# Side-chain replacements in an antibody against a LytTR-type domain

The target is a bacterial HTH LytTR-type domain-containing protein, possibly a single domain of it. Its site spans strands, loops and part of a helix, mixing charged and hydrophobic side chains.

Target sequence: MKLTVEEHPGLPDIEVDIRCPSIDRRVEAIVAAANAAERRLLGANEQGTFILEPAQVLYAESVDGRSFLYGRDRVLESPLRLYELEAELAGSEFVRASKSLLVNFDAVRGLRPYPNARIELILENGEHLIASRQYAPAIKRKIGL

Starting antibody Fv: VH: QVQLQESGPGLVKPSETLSLTCTVSGFSVGGADFHWVRQAPGKGLEWLGVIEPGGDTEYNTPFTSRLTISVDTSKNQFSLKLSSVTAADTAVYYCARSKERAFEHWGQGTLVTVSS VL: EIVLTQSPDFQSVTPKEKVTITCRASQSILFQLHWYQQKPDQSPKLLIKHASTLQSGIPSRFSGSGSGTDFTLTINSLEAEDAATYYCQQSEEYPFTFGQGTKLEIK

Co-folded model of the target and the binder:
């Protein structure tokens, strides 16, 4: 793969052109990364309201209908329901791990079996999350198992 | 485009069950949070409850024993049943869809009068 | 449950004037506060989402501000079509609640 980046100060925005013999998994990954680079999430805590990029989020958790974005150094409440976050982040590294969890697989360092056909996810910050039996197949597909 | 339309009887006798249906067009009823909100004549808005994707419900505290919200995916509809009604339940009833927990889409509303 | 108190309950306003409506929450709701306009015999219409986000198709004379417990809806240059009742609504926690409403009339 050849990659060239050219600076054109008069251009109103980023242009991405992909020339390929066929659309395959590598082309799809590049398109997903380009889409993810433009995504913004809104979150808030007592300090204020913040605009953040999906890459700053390790996982999202739903508690009593409220969605919380867990980053490396802070927790922010999202205005989106978890299913809305899932739709907004479609085609990204985020995977639904349970009814209450949406996990950024870029943040996952390890997986191991957990009782009752569940999966334990070990995150880069040392946190451990449990993917439920219902969602285990989607996780296995994400990692190629 | 998203549209919501309430339907049901405009007159209900005291002690009976108020039953309304919201017909959804332009998207799947199972794909979002759907709510019932009411407004007594000359009064403000009152949230009644929600049905979430997957069928879970939450009801406003005064209505927990009387209110049932349900969904019929084959007809792309969701429904309200309010039992043991009194004159205090006379109101315009709205169905609504929320996005990011704000009510972005509303039905036209239907007046239900509770009277003998 | 979270109580929202609007002020004023009623205001008679001359066209072109600036109008300010406040909404105070009984506890912090962060930015989970929304504003609706309701004209007679019509459904409510979402104006402002999440305290300050103006909705598509809403005139730029409308703006919202605030966080925590104190929120403001502003109409910078009132037009005749803005005569309506305005409601705030919180979505921080169930049950969702509305303010009592603020009725604006044209002088």
């Amino acid at each position: 793969m050849k990659l060239t980046v050219e600076e054109h100060p008069g251009l109103p925005d980023i242009e991405v052109d992909i020339r390929c013999p066929s659309i395959d998994r590598r082309v799809e990954a590049i398109v997903a990364a380009a889409n993810a680079a433009e995504r913004r999430l809104l979150g808030a805590n007592e300090q204020g309201t913040f605009i953040l990029e999906p890459a700053q989020v390790l996982y999202a958790e739903s508690v009593d209908g409220r969605s919380f974005l867990y980053g490396r150094d802070r927790v922010l409440e999202s205005p989106l329901r978890l299913y809305e976050l899932e739709a907004e982040l479609a085609g990204s590294e985020f995977v639904r791990a349970s009814k209450s969890l949406l996990v950024n697989f870029d943040a996952v360092r390890g997986l191991r079996p957990y009782p009752n056909a569940r999966i334990e996810l070990i995150l880069e910050n040392g946190e451990h999350l449990i993917a439920s039996r219902q969602y285990a197949p989607a996780i296995k597909r994400k990692i190629g198992l | 485009q998203v549209q919501l339309q309430e339907s049901g009887p405009g007159l209900v006798k005291p002690s009976e069950t108020l039953s309304l249906t919201c017909t959804v067009s332009g998207f799947s009823v199972g794909g979002a949070d759907f709510h019932w909100v009411r407004q007594a004549p000359g009064k403000g808005l009152e949230w009644l409850g929600v049905i979430e994707p997957g069928g879970d419900t939450e009801y406003n505290t005064p209505f927990t024993s009387r209110l049932t919200i349900s969904v019929d995916t084959s007809k792309n509809q969701f429904s309200l049943k309010l039992s043991s009604v009194t004159a205090a339940d006379t109101a315009v009833y709205y169905c609504a869809r929320s996005k990011e927990r704000a009510f972005e889409h509303w039905g036209q509303g239907t007046l239900v009068t509770v009277s003998s | 449950e979270i109580v929202l108190t609007q002020s004023p309950d009623f205001q008679s306003v001359t066209p072109k004037e600036k109008v300010t409506i406040t909404c105070r929450a009984s506890q912090s709701i962060l930015f989970q506060l929304h504003w609706y306009q309701q004209k007679p015999d019509q459904s409510p219409k979402l104006l402002i989402k999440h305290a300050s986000t103006l909705q598509s198709g809403i005139p730029s004379r409308f703006s919202g501000s605030g966080s925590g417990t104190d929120f403001t809806l502003t109409i910078n240059s009132l037009e005749a079509e803005d005569a309506a009742t305005y409601y705030c609504q919180q979505s921080e926690e169930y049950p969702f609640t509305f303010g009592q409403g603020t009725k604006l009339e044209i002088k």

Numbering is sequential along each chain. Antibody residues are marked VH or VL, and unmarked residues belong to the target. Each candidate is made from the template, the best design so far. All structures and outcomes come from computation, and none has been measured in the laboratory.

## 1. VH D33A

Replacing VH D33 in CDR-H1 with alanine is predicted to be strongly deleterious. The aspartate lies against R81 and Y83, forming a salt bridge with the arginine and hydrogen bonds with the tyrosine, including one involving backbone. Alanine has no carboxylate, which probably explains why this candidate cannot be placed reliably on the target. The template is unchanged.

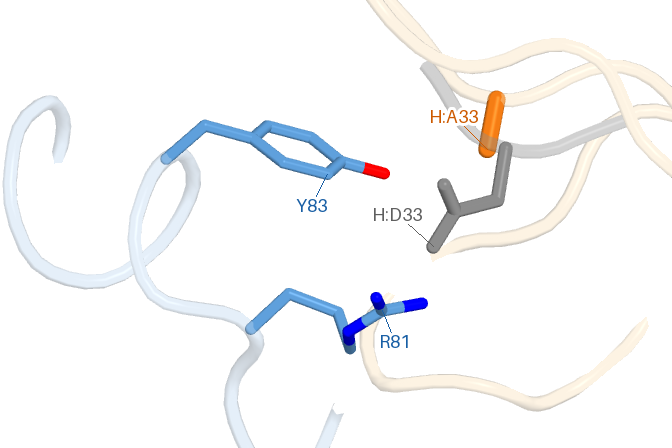
VH D33A beside R81 and Y83, with the old side chain gray, the new one orange and target residues blue. Dashes in these pictures mark polar contacts in a single prediction; the text counts only contacts that most of the models share.

## 2. VH R101G

With VH R101G in CDR-H3, the modelled interaction gets much weaker. The arginine pairs with E77, hydrogen-bonds to the backbone of G65 and S78, and rests against P79 and R81. Glycine offers neither reach nor charge, and no dependable complex emerges. The arginine, which appears to tie several parts of the site together, stays.

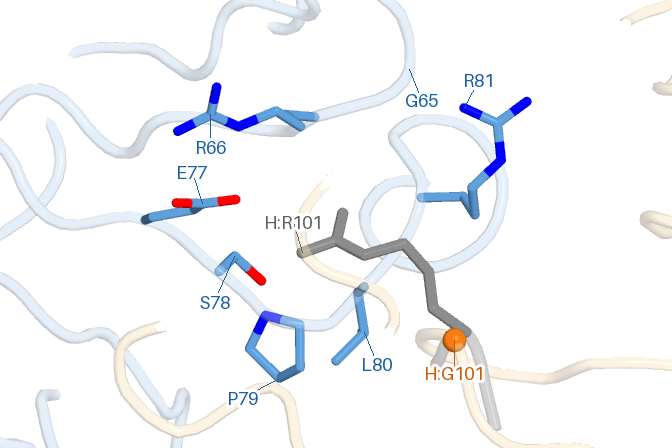
VH R101G overlaid on the template's pose, near G65, E77, S78, P79 and R81.

## 3. VL L30N

VL L30N in CDR-L1 is predicted to destabilize the complex severely. Leucine sits against N45 and E77, whereas with asparagine the antibody's position becomes uncertain. The two side chains are similar in size, so the cost may lie in stripping water from a polar amide. Leucine is retained.

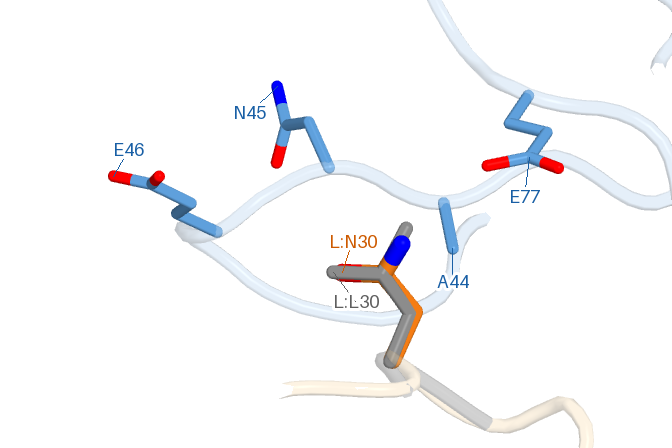
VL L30N overlaid on the template's pose, with A44, N45, E46 and E77.

## 4. VH D56I

In CDR-H2, VH D56I is predicted to weaken binding greatly. The aspartate forms a salt bridge with K99 in a target loop. Isoleucine cannot pair with lysine, and the lack of a convincing bound arrangement suggests that this charge pair matters. The starting design remains the template.

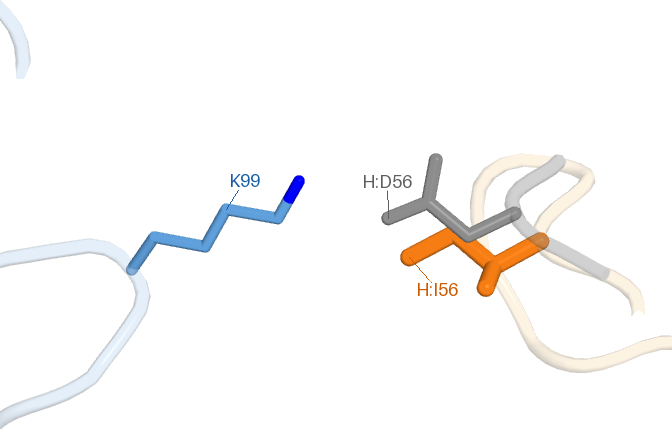
VH D56I next to target K99.

## 5. VL E93N

VL E93N in CDR-L3 is predicted to be beneficial. The glutamate has no lasting contact with the target, and asparagine only grazes R66, so direct contacts do not explain the gain. Removing a negative charge beside VL E92, itself close to the acidic E77, may help. This candidate becomes the template.

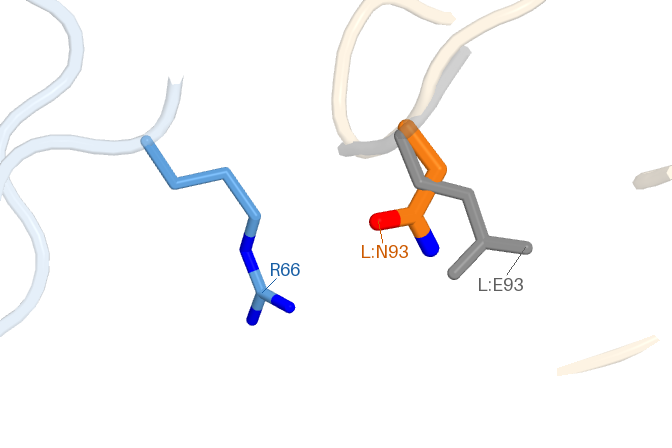
VL E93N next to target R66.

## 6. VH P53L, VL F31G and VL Q32H

Combining VH P53L in CDR-H2 with VL F31G and VL Q32H in CDR-L1 makes the modelled interaction far weaker. In the template, the proline meets Y83, the phenylalanine covers L42, A44 and P79, and the glutamine leans on P79. The candidate yields no trustworthy structure for comparison. Losing an aromatic ring from a hydrophobic patch is a plausible cause, but the three effects cannot be separated. None of the replacements is kept.

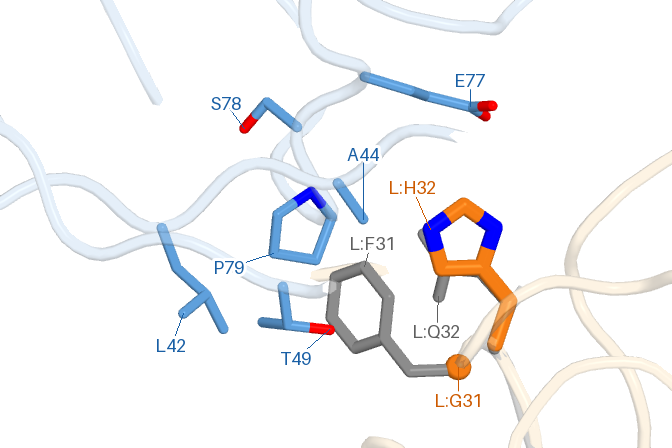
VL F31G and VL Q32H overlaid on the template's pose, near L42, A44 and P79.

## 7. VL Q32F

On its own, VL Q32F is predicted to strengthen binding. Where glutamine reaches only P79, phenylalanine extends along E77, S78 and P79, and its broad, flat ring probably covers this stretch better.

The surroundings adjust too. VL L30 gains contact with E46, while VH E52 loses its close packing with R81 but keeps their salt bridge. VH R101 moves a hydrogen bond from the backbone of G65 to that of P79, stops resting against that proline, and nears the positive R66. VL F32 joins the template.

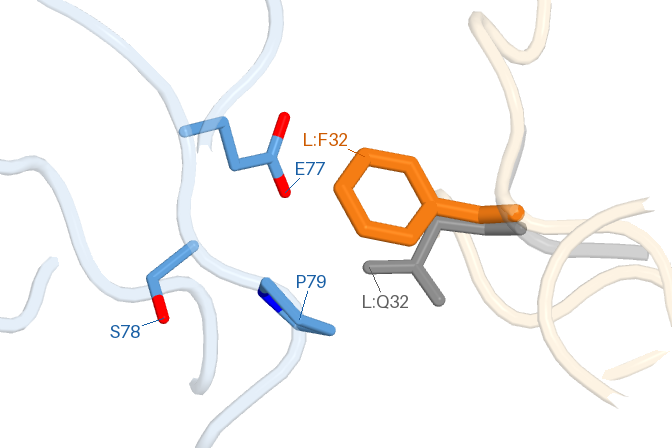
VL Q32F alongside E77, S78 and P79.

## 8. VH D33I, VH E52R and VL L30Q

Together, VH D33I, VH E52R in CDR-H2 and VL L30Q are predicted to be highly deleterious. Both VH acids form salt bridges with R81 in the template, and the leucine contacts A44, N45 and E46. The candidate has no well-defined placement. Removing both partners of R81 and adding a positive charge could explain this, although the polar glutamine may also contribute. All three replacements are dropped.

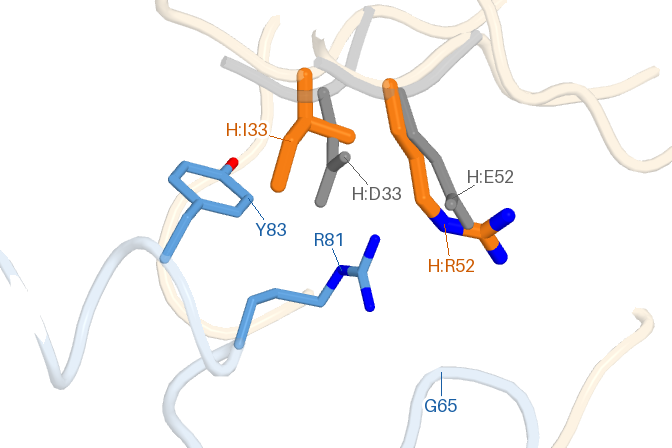
VH D33I and VH E52R overlaid on the template's pose, with G65, R81 and Y83.

## 9. VL F32Y

VL F32Y is predicted to destabilize the complex sharply. Phenylalanine lies along E77, S78 and P79, and adding just a hydroxyl leaves the bound arrangement unresolved. Since the smaller, flexible glutamine is accommodated here, polarity alone is an unlikely cause. The rigid ring may hold its hydroxyl where it lacks room or a partner. The template keeps phenylalanine.

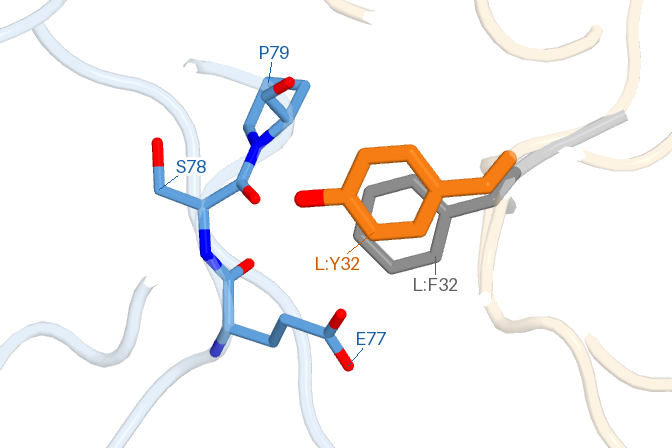
VL F32Y overlaid on the template's pose, beside E77, S78 and P79.

## 10. VH G31M

The CDR-H1 replacement VH G31M is predicted to be neutral. Glycine and methionine both merely brush Y83, suggesting a position at the rim where extra bulk finds little to engage. Glycine stays.

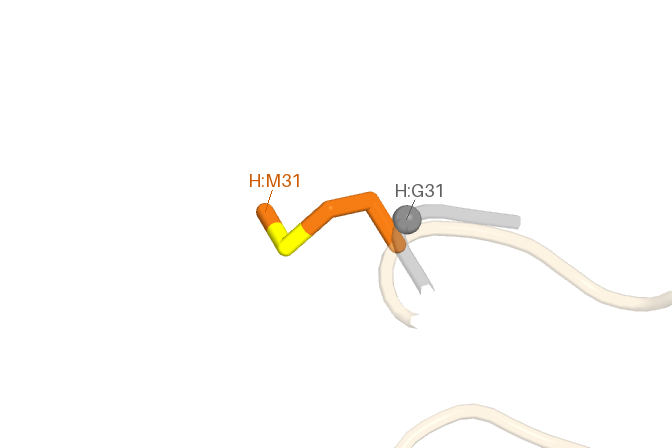
VH G31M, with no target residue near enough to be drawn.

## 11. VL E92Y

The modelled interaction gets weaker with VL E92Y in CDR-L3. Glutamate makes a backbone hydrogen bond and a salt bridge with R66, though it sits near the like charge of E77. Tyrosine lies against R66 and hydrogen-bonds to it. VL N93 also gains a hydrogen bond to R66, and VH E52 settles against R81 again. These additions may not repay the lost backbone bond and charge pair. The template is unchanged.

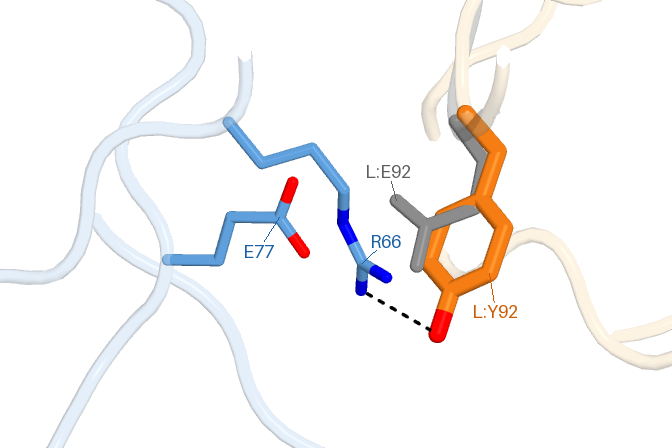
VL E92Y with target R66 and E77.

## 12. VL L30I, VL E92S and VL Y94R

VL L30I in CDR-L1, joined by VL E92S and VL Y94R in CDR-L3, is predicted to stabilize the complex. Isoleucine keeps leucine's contact with N45 but gives up A44 and E46. Serine preserves the backbone hydrogen bond to R66, shedding both the salt bridge and the charge near E77. The tyrosine only skims D64, G65 and R81, while the arginine replacing it brings a like charge near R81.

Elsewhere, VH A32 gains contact with Y83, VL F32 leaves S78, and VH R101 loses its bond to the P79 backbone. Relief of repulsion with E77 may help, but the contacts are mixed and no single replacement can be credited. All three enter the template.

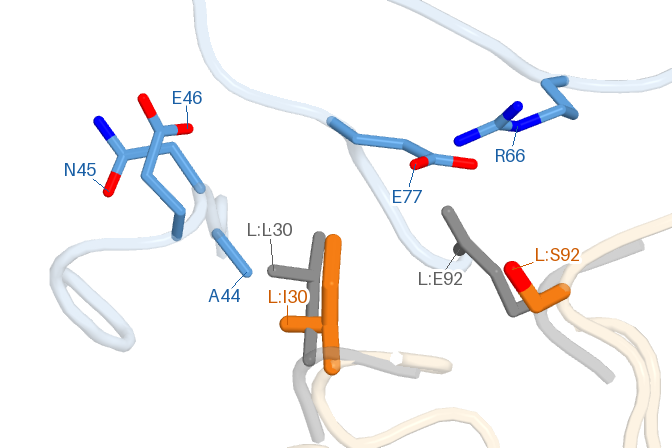
VL L30I and VL E92S with A44, N45, E46, R66 and E77.

## 13. VH E100L, VL F31I and VL F32A

VH E100L in CDR-H3, combined with VL F31I and VL F32A, is predicted to weaken binding drastically. The glutamate rests against L80 and has a backbone hydrogen bond with E84. VL F31 covers L42, A44, T49 and P79, while VL F32 meets E77 and P79. No credible complex is obtained, perhaps because both rings are gone, though the VH change may share the blame. None is carried forward.

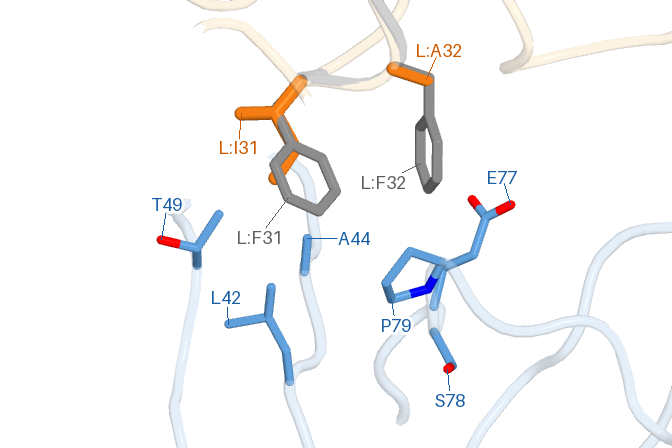
VL F31I and VL F32A overlaid on the template's pose, near L42, A44, T49, E77 and P79.

## 14. VL S92D

VL S92D is predicted to be strongly deleterious. Aspartate keeps serine's backbone hydrogen bond to R66 and adds a salt bridge, and VL N93 gains a hydrogen bond to the same arginine. However, negative charge returns near E77, and VH R101 loses its hold on the S78 backbone and R81 while moving against P79. Repulsion and this rearrangement may outweigh the new bonds. Glutamate makes the same kinds of contact in earlier templates, so the size of the loss is not fully explained. Serine stays.

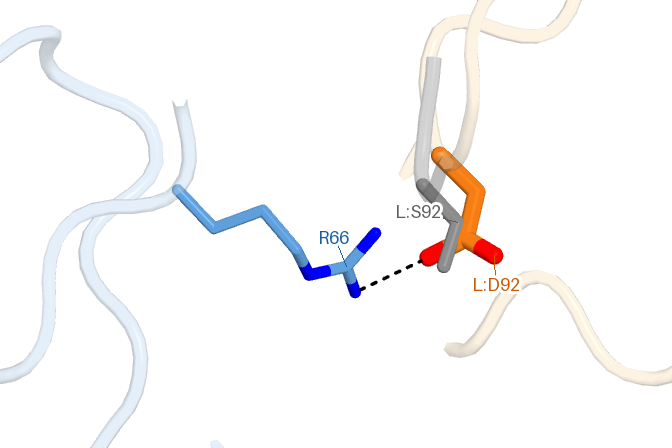
VL S92D next to target R66.

## The final design and what the target wants

Candidate 12 is the best of the series, carrying VL L30I, VL Q32F, VL E92S, VL E93N and VL Y94R with VH unchanged. Its interface is modelled with confidence, and it is predicted to bind much more strongly than the starting design.

Final sequence: VH: QVQLQESGPGLVKPSETLSLTCTVSGFSVGGADFHWVRQAPGKGLEWLGVIEPGGDTEYNTPFTSRLTISVDTSKNQFSLKLSSVTAADTAVYYCARSKERAFEHWGQGTLVTVSS VL: EIVLTQSPDFQSVTPKEKVTITCRASQSIIFFLHWYQQKPDQSPKLLIKHASTLQSGIPSRFSGSGSGTDFTLTINSLEAEDAATYYCQQSSNRPFTFGQGTKLEIK

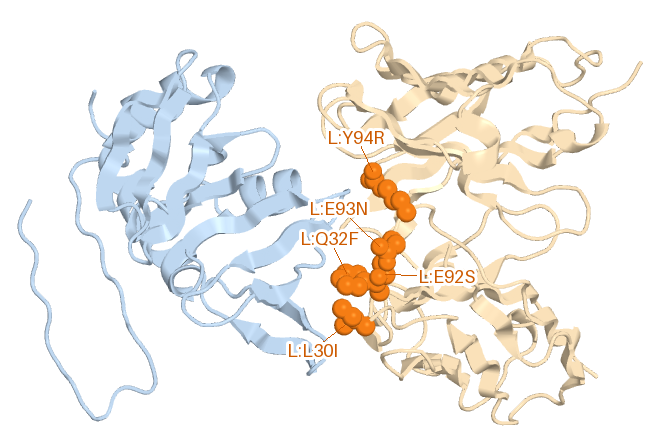
The whole final complex, with the target pale blue, the antibody pale orange and side chains that differ from the start as orange spheres.

On VH, the predictions favor complementary charges: VH D33 and VH E52 facing R81, VH D56 facing K99, and VH R101 reaching E77 and the neighboring backbone. VH A32, VH D33 and VH P53 gather around Y83, while VH E100 meets L80 and E84.

On VL, they favor hydrophobic coverage, with phenylalanines at VL 31 and VL 32 around P79 and leucine or isoleucine at VL 30 against N45. Near R66, they favor asparagine over glutamate at VL 93 and, in the final context, a small, neutral serine at VL 92 that keeps the backbone hydrogen bond.

They argue against removing the VH charge pairs, putting a polar amide at VL 30, or placing tyrosine at VL 32 or VL 92. Aspartate at VL 92 is also disfavored, a reminder to judge a new salt bridge together with the charges and contacts around it.